# Varying an antibody Fv against a DUF4439 protein

An arginine at the end of a glycine-rich stretch of helix marks this site on the DUF4439 domain-containing protein from Actinomycetes bacterium. Lysines and hydrophobic side chains lie around it, on helices and loops. The binder is an antibody Fv. All structures and outcomes here are computed, not measured.

Target sequence: MSVIDDLQSALAGEHAAVYGYGVIGGRLSGSKKAQALAGLNEHRSTRDQLSRLIVSRGAEPVPAEPSYVVDVSTGKQSQLVSTAINIEDRLCVRYANLVLNTDQGARTLAIAQLQGCAVRSALWSKTAQAFPGLVEATPQP

Starting design: VH: EVTLKESGPALVKPTQTLTLTCTFSGFSLSTFGLAVGWIRQPPGKALEWLANIYWEDFKYYNPSLKNRLTISKDTSKNQVVLTMTNMDPVDTATYYCARVVDNTFDVWGQGTMVTVSS VL: DIQMTQSPSSLSASVGDRVTITCLASEDIGKDLAWYQQKPGKAPKLLIYATDGLESGVPSRFSGSGSGTDYTLTISSLQPEDFATYYCQQYEDLPWTFGGGTKVEIK

Predicted complex (target, then binder):
Amino acid sequence: MSVIDDLQSALAGEHAAVYGYGVIGGRLSGSKKAQALAGLNEHRSTRDQLSRLIVSRGAEPVPAEPSYVVDVSTGKQSQLVSTAINIEDRLCVRYANLVLNTDQGARTLAIAQLQGCAVRSALWSKTAQAFPGLVEATPQP
Amino acid sequence: EVTLKESGPALVKPTQTLTLTCTFSGFSLSTFGLAVGWIRQPPGKALEWLANIYWEDFKYYNPSLKNRLTISKDTSKNQVVLTMTNMDPVDTATYYCARVVDNTFDVWGQGTMVTVSS
Amino acid sequence: DIQMTQSPSSLSASVGDRVTITCLASEDIGKDLAWYQQKPGKAPKLLIYATDGLESGVPSRFSGSGSGTDYTLTISSLQPEDFATYYCQQYEDLPWTFGGGTKVEIK
């Protein structure tokens, strides 16, 4: 696959992530909301970096779709956290593929973003384990 | 200053459809993360959540009433409308609209009493 | 649905008393709990969000605590304006549900 195809795939993923984080961030509460808004800002930054890379390689960045399917049907806080994990895990796959590309600039971005999405996925997974709050702190017989 | 005010009929006959309008000021429902919700309270009883509508137009309904409720918004008018079909005397209550911030109702309207009787 | 059980349903207290109201959830709600104050003929007023977060303009004599299924609202020194009915609300899962209320009356 060409570097342009891999960059466009990653950009399409970031467009979906920006939309998805907006939706879940508006429904999350407390520290989970703050975590989501931080993730939204990071994904906006990555989207812009990918767009610049695509333009620099002579292509037009793929536009965002008008909307994306985001599972918020139950409104559960735990569902919203799971949705965030899924966003990050899907992006990890796309950046892992981009790391395999020989283009130096694309590979450099892919390594940074693979680390970023893996860290965000791990942090969300820790948030999910603390959910509901003190179960891990209360030993069970 | 954030305010909300409910308007609609005070008396409704059984089987009729209730339409309530929430008019608000001091915020816009186009603002990220905001929602408006409806809550009712029968006389002397506890509060019951009915429905929410979010800034991106996503809607949630109480499952116990889901086929009876419709919520919509007109962002340009700062209004949210709740429609509830097939009214029954057990639906007699004070109906509130409230702003939703971080999944809590931080500012409430004064409420409007709706009586359902023949 | 997550059911919220408040206790007591009513209590009598004097100005200056420490008042404690409890709320039990039918399942763990992850501290996604709010407290409201309602005076007769008035709309509820948000006091506490996220178990222990004090809403702006609410006096520091109000505090919240709890985790898992067990939550508490405390008024450290009851004032005349605090005689009201208090409701808890969970927002962990839809439908959002309220407790049955605790009426705090003058002794």
């Amino acid at each position: 696959m060409s570097v342009i195809d891999d960059l466009q795939s990653a950009l399409a993923g970031e467009h979906a992530a920006v939309y998805g984080y907006g939706v879940i961030g508006g429904r999350l509460s407390g520290s989970k909301k703050a975590q989501a808004l931080a993730g939204l800002n990071e994904h906006r930054s990555t989207r812009d970096q990918l767009s610049r890379l695509i333009v620099s390689r002579g292509a037009e960045p793929v536009p965002a779709e008008p909307s994306y399917v985001v599972d918020v049907s139950t409104g559960k806080q735990s569902q919203l956290v799971s949705t965030a994990i899924n966003i990050e895990d899907r992006l990890c796959v796309r950046y892992a593929n981009l790391v395999l590309n020989t283009d130096q600039g694309a590979r450099t971005l892919a390594i940074a973003q693979l680390q970023g999405c893996a860290v965000r996925s791990a942090l969300w997974s820790k948030t999910a384990q603390a959910f509901p709050g003190l179960v891990e702190a209360t030993p069970q017989p | 200053e954030v305010t909300l005010k409910e308007s609609g009929p005070a008396l409704v006959k059984p089987t009729q459809t209730l339409t309530l309008t929430c008019t608000f000021s001091g915020f816009s429902l186009s603002t990220f993360g905001l929602a408006v919700g409806w809550i009712r309270q029968p006389p002397g009883k506890a509060l019951e959540w009915l429905a929410n509508i979010y800034w991106e137009d996503f809607k949630y309904y109480n499952p116990s009433l889901k086929n009876r409720l419709t919520i919509s918004k007109d962002t340009s008018k700062n209004q949210v409308v709740l429609t509830m079909t097939n009214m029954d005397p057990v639906d007699t209550a004070t109906y509130y609209c409230a702003r939703v911030v971080d999944n809590t109702f931080d500012v409430w309207g004064q409420g409007t009493m709706v009586t359902v009787s023949s | 649905d997550i059911q919220m059980t408040q206790s007591p349903s009513s209590l009598s207290a004097s100005v200056g008393d420490r008042v404690t109201i409890t709320c039990l959830a039918s399942e763990d709600i992850g501290k996604d709990l709010a407290w409201y104050q309602q005076k007769p003929g008035k709309a509820p007023k948000l006091l506490i969000y996220a178990t222990d977060g004090l809403e702006s303009g609410v006096p520091s004599r109000f505090s919240g605590s709890g985790s898992g299924t067990d939550y508490t609202l405390t008024i450290s020194s009851l004032q005349p304006e605090d005689f009201a009915t208090y409701y808890c609300q969970q927002y962990e899962d839809l439908p959002w549900t309220f407790g049955g209320g605790t009426k705090v009356e003058i002794k």

Binder residues carry H: for the heavy chain or L: for the light chain, and target residues have no prefix. Numbering runs sequentially along each chain. At the start, the arginine, Arg27, meets H:Tyr54, H:Glu56, H:Tyr60 and H:Asn103. Each step modifies the current lead, the best design so far, and is compared with it.

## H:Gly33 to Met

How would you characterise the effect of H:Gly33 to Met, in CDR-H1? It is very favourable: predicted binding improves greatly, and this variant becomes the current lead.

Glycine only grazes Gly26, whereas methionine lies across Gly22, Gly25 and Gly26 and reaches Leu37. These glycines leave the helix face exposed, and a long, flexible, nonpolar side chain probably fills the space above them. H:Phe32 also gains contact with Leu40 and H:Trp55 with Tyr19, although L:Asp32 loses its hydrogen bond to Ser29.

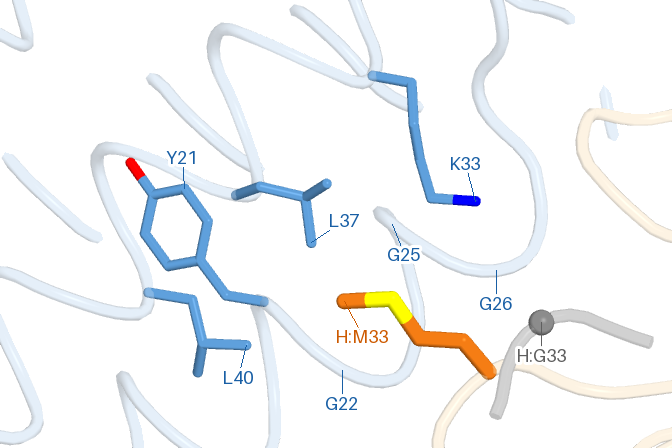
H:Gly33 to Met, with the old residue gray, the new one orange and target residues, including Gly22, Gly25, Gly26 and Leu37, blue. The close-ups each come from a single predicted structure, whose polar contacts are dashed; the text follows the consensus of the predictions, so the two can differ.

## H:Tyr54 to Arg

In which direction does H:Tyr54 to Arg, in CDR-H2, push binding? Sharply downward in the prediction, so tyrosine stays.

The tyrosine rests against Arg27. The variant has no reliably modelled pose, so its contacts are unknown, but placing a positive charge beside Arg27 plausibly causes repulsion.

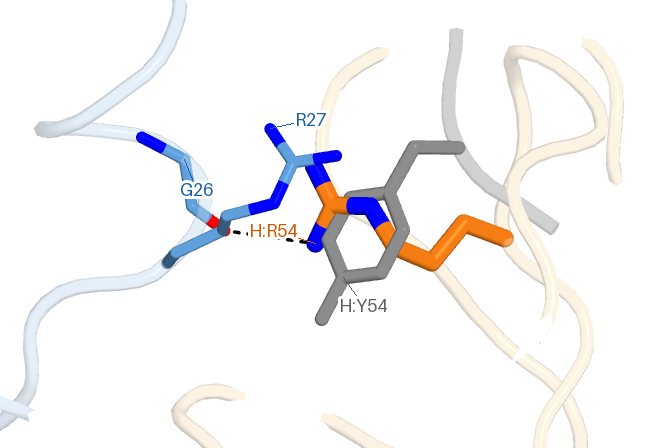
H:Tyr54 to Arg, shown with Gly26 and Arg27.

## H:Met33 to Ile

If H:Met33 to Ile were made, would you expect a stronger or weaker binder? The prediction is much weaker, and methionine is kept.

Methionine covers the helix glycines and Leu37, while the isoleucine variant cannot be placed on the target with confidence. Hydrophobicity alone seems insufficient. Isoleucine is shorter and branches near the backbone, which may fit this surface poorly.

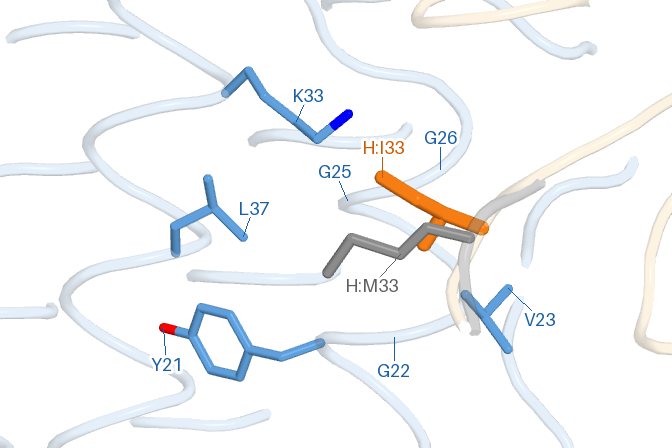
H:Met33 to Ile, with the variant laid onto the earlier design's pose near Gly22, Gly25, Gly26 and Leu37.

## H:Tyr54 to Glu and H:Glu56 to Asp

What effect do H:Tyr54 to Glu and H:Glu56 to Asp have together? A very unfavourable one: computed binding suffers badly, and neither is retained.

In the current lead, the tyrosine lies against Arg27, while the glutamate forms a salt bridge with it and touches Val23. The variant yields no dependable pose. Extra negative charge apparently cannot make up for removing the ring and shortening the acid, though the two effects cannot be separated.

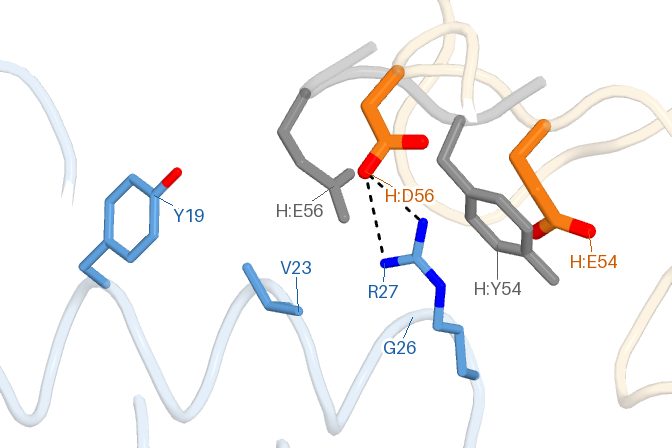
H:Tyr54 to Glu and H:Glu56 to Asp, shown with Tyr19, Val23, Gly26 and Arg27.

## L:Asp28 to Trp

Which way does L:Asp28 to Trp, in CDR-L1, move binding? Nowhere much: predicted binding stays put, as does the current lead.

Aspartate just brushes Pro132, and tryptophan settles against both Phe131 and Pro132. An aromatic ring suits these loop residues chemically, yet the added contact brings no evident benefit.

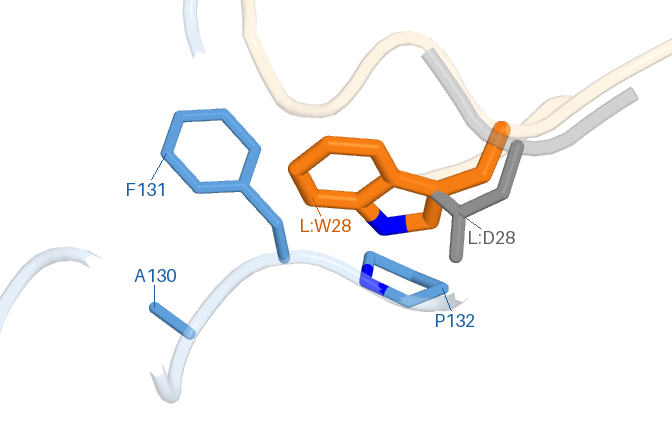
L:Asp28 to Trp beside Ala130, Phe131 and Pro132.

## H:Trp55 to Tyr and L:Asp32 to Tyr

Would H:Trp55 to Tyr with L:Asp32 to Tyr make a stronger or weaker binder? Weaker, as modelled, so both are left behind.

In CDR-H2, tryptophan covers Tyr19, Gly22 and Val23, while the smaller tyrosine makes no consistent contact. In CDR-L1, aspartate pairs with Lys32 and touches Gln77. Its replacement gives up the salt bridge and leans on Lys32, Gln77, Ser78 and Thr127. The whole pose also changes, so neither substitution can be blamed alone.

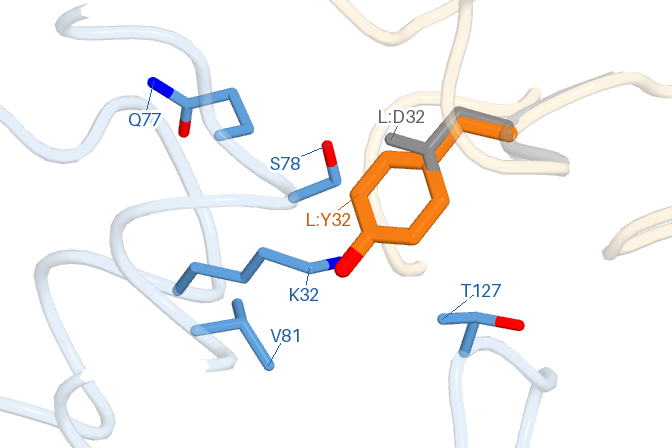
L:Asp32 to Tyr near Lys32, Gln77, Ser78 and Thr127, with the old binder laid onto the new pose.

## H:Phe58 to Val

How does H:Phe58 to Val, in CDR-H2, affect binding? The effect is neutral: predicted binding is essentially unaltered, and the current lead stands.

Phenylalanine sits against Val72, whereas valine only skims Val72 and Arg27. Elsewhere, the salt bridge from L:Asp93 to Lys76 disappears. The ring's contact appears dispensable.

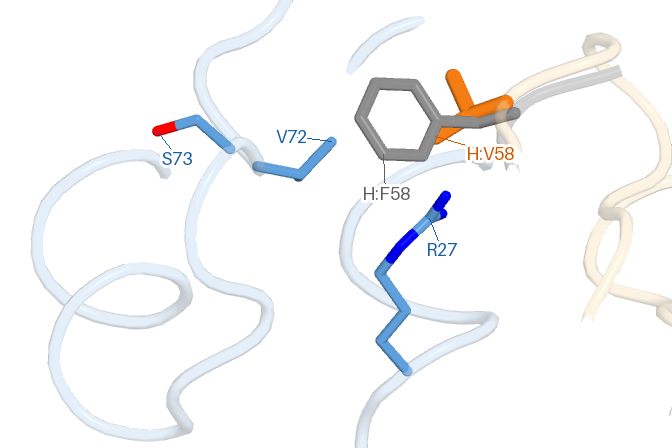
H:Phe58 to Val beside Arg27, Val72 and Ser73.

## L:Gly30 to Asp and L:Glu92 to Tyr

In which direction do L:Gly30 to Asp and L:Glu92 to Tyr push binding? Upward in the prediction, and both enter the current lead.

In CDR-L1, the glycine has no lasting contact, but aspartate forms a salt bridge with Lys32. In CDR-L3, tyrosine packs against Phe131, replacing glutamate's faint contacts with Lys76, Gln77 and Phe131. L:Asp32 also regains its hydrogen bond to Ser29. Charge pairing, aromatic packing or both could account for the gain.

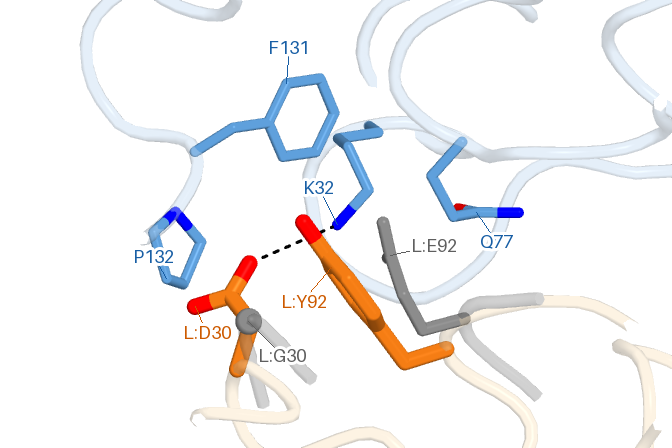
L:Gly30 to Asp and L:Glu92 to Tyr, shown with Lys32, Gln77, Phe131 and Pro132.

## H:Phe58 to Gly

Would you call the result of H:Phe58 to Gly a stronger or weaker binder? It is predicted to be stronger, and it becomes the current lead.

The packing against Val72 goes, and glycine scarcely reaches Arg27. Nearby, H:Glu56 gains contact with Tyr19. Glycine may let the loop settle differently, but its own contacts do not explain the improvement.

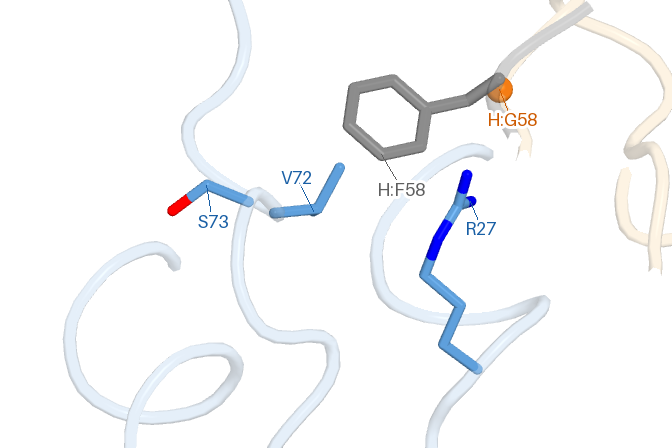
H:Phe58 to Gly beside Arg27, Val72 and Ser73.

## H:Glu56 to Phe

How would you characterise the effect of H:Glu56 to Phe? It is strongly unfavourable for predicted binding, so glutamate remains.

Glutamate touches Tyr19 and Val23 and pairs with Arg27. Phenylalanine contacts Val23 and Val72 but cannot form the salt bridge. H:Tyr54 and H:Tyr60 also lose their hold on Arg27. New hydrogen bonds, from H:Asn103 to Arg27 and the Leu28 backbone and from L:Asp32 to Gln77, do not compensate. The acid probably helps hold the arginine where both tyrosines can engage it.

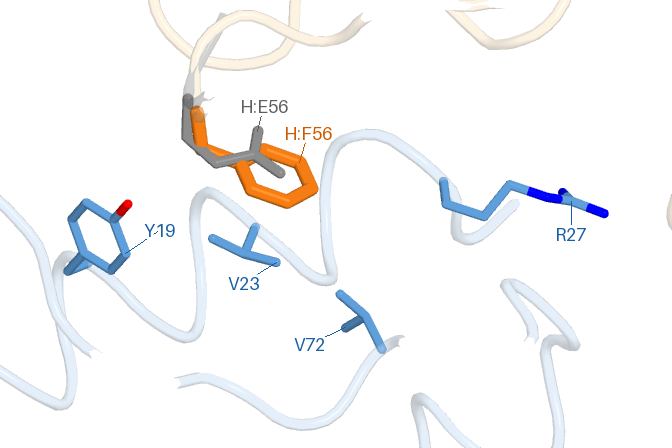
H:Glu56 to Phe among Tyr19, Val23, Arg27 and Val72.

## H:Val101 to Asp

Where does H:Val101 to Asp, in CDR-H3, push binding? Computed binding stays about where it is, and the substitution is not carried forward.

Valine has no regular partner on the target. Aspartate forms a salt bridge with Lys33, but neighbouring H:Asp102 loses its own bridge to that lysine. One charge pair seems simply to replace another.

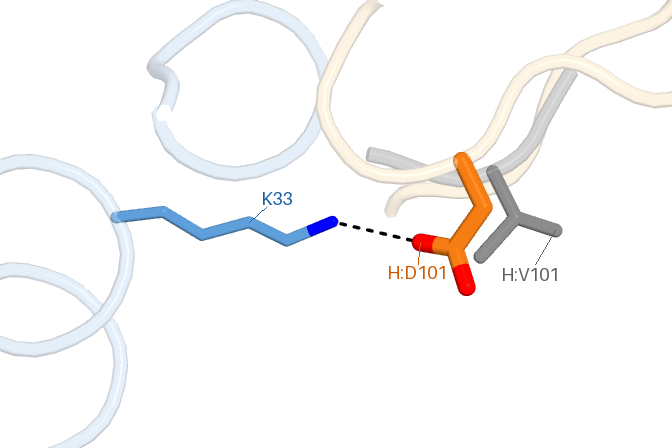
H:Val101 to Asp beside Lys33.

## H:Met33 to Asp and H:Gly58 to Arg

If H:Met33 to Asp and H:Gly58 to Arg were made, would the binder be stronger or weaker? Far weaker, by prediction, so neither is kept.

Aspartate touches Gly26 and hydrogen bonds to its backbone, but lacks methionine's contacts with Gly22, Gly25 and Leu37. Arginine reaches Val72, which glycine does not. Other binder residues gain contacts with Leu28, Thr74 and Gln77 while losing packing on Tyr19, Gly22 and Leu40. Poorer coverage of the helices is a likely cause, though the arginine may contribute.

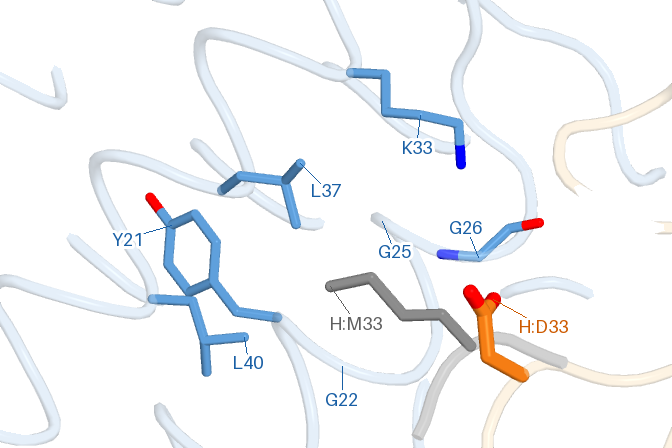
H:Met33 to Asp, shown with Gly22, Gly25, Gly26, Leu37 and Leu40.

## H:Asn103 to Trp

What does H:Asn103 to Trp, in CDR-H3, do to binding? Modelled binding suffers greatly, and asparagine stays.

Both residues hydrogen bond to the Arg27 backbone, and tryptophan adds packing against that residue. The contacts therefore leave the drop unexplained, although the large ring may be hard to accommodate.

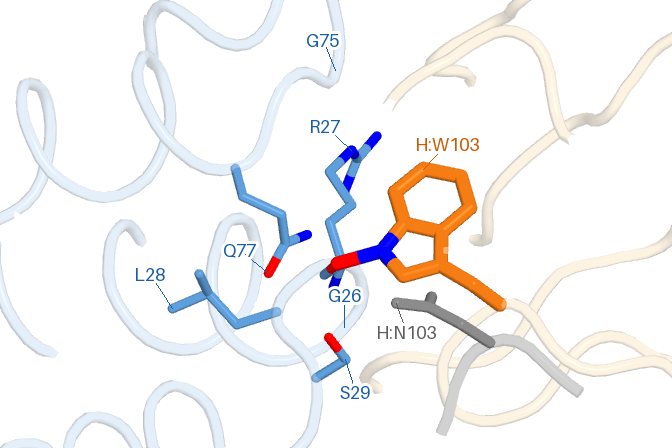
H:Asn103 to Trp near Arg27, Leu28, Ser29 and Gln77.

## L:Asp93 to Trp

In which direction does L:Asp93 to Trp, in CDR-L3, push binding? Steeply downward in the prediction, leaving the current lead unchanged.

Tryptophan keeps aspartate's contact with Lys76 but loses the salt bridge, and the bridge from L:Asp30 to Lys32 goes too. The Lys76 bridge also vanishes with H:Phe58 to Val at no clear cost, so the double loss or the added bulk may be what matters.

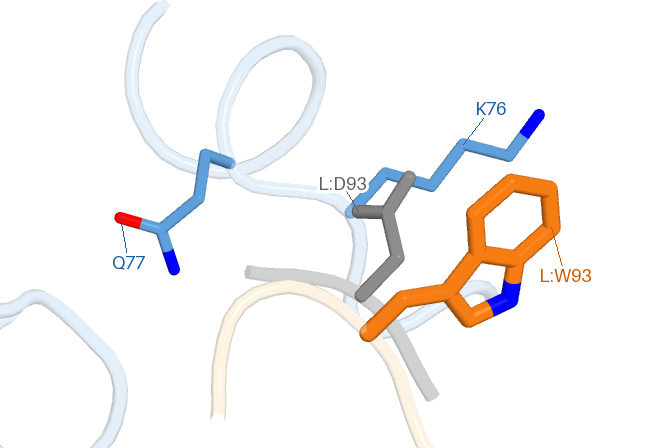
L:Asp93 to Trp beside Lys76 and Gln77.

## The final design

The best design combines H:Gly33 to Met, H:Phe58 to Gly, L:Gly30 to Asp and L:Glu92 to Tyr. It ranks far above the start in predicted binding, and its interface is modelled with confidence.

Final design: VH: EVTLKESGPALVKPTQTLTLTCTFSGFSLSTFMLAVGWIRQPPGKALEWLANIYWEDGKYYNPSLKNRLTISKDTSKNQVVLTMTNMDPVDTATYYCARVVDNTFDVWGQGTMVTVSS VL: DIQMTQSPSSLSASVGDRVTITCLASEDIDKDLAWYQQKPGKAPKLLIYATDGLESGVPSRFSGSGSGTDYTLTISSLQPEDFATYYCQQYYDLPWTFGGGTKVEIK

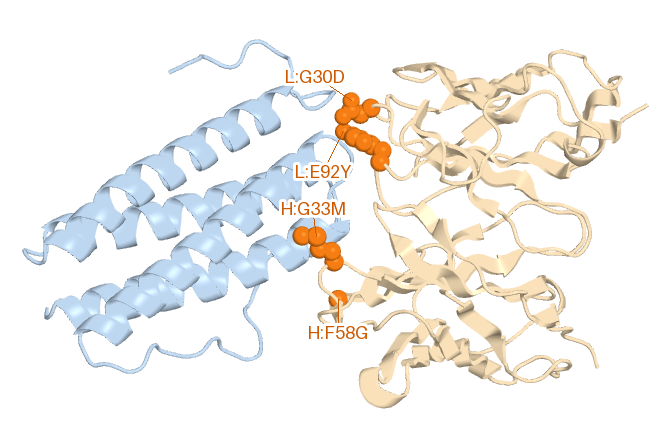
The whole final complex, with the target pale blue, the binder pale orange and side chains that differ from the start as orange spheres.

## What this target wants from a binder

The predictions favour surrounding Arg27 with an aromatic ring from H:Tyr54, a negative charge from H:Glu56 and hydrogen bonds from H:Tyr60 and the compact H:Asn103. Over the glycine-rich helix, they favour the long, unbranched, nonpolar H:Met33, flanked by H:Phe32 and H:Trp55. Glycine does best among the residues tried at H:58. In the best model, acids meet the lysines: L:Asp30 with Lys32, H:Asp102 with Lys33 and L:Asp93 with Lys76.

The predictions argue against a charged replacement for H:Tyr54, isoleucine for H:Met33, and bulky aromatics in place of H:Glu56, H:Asn103 or L:Asp93. A second acid beside Lys33, or a large ring in place of L:Asp28, makes a new contact without improving predicted binding.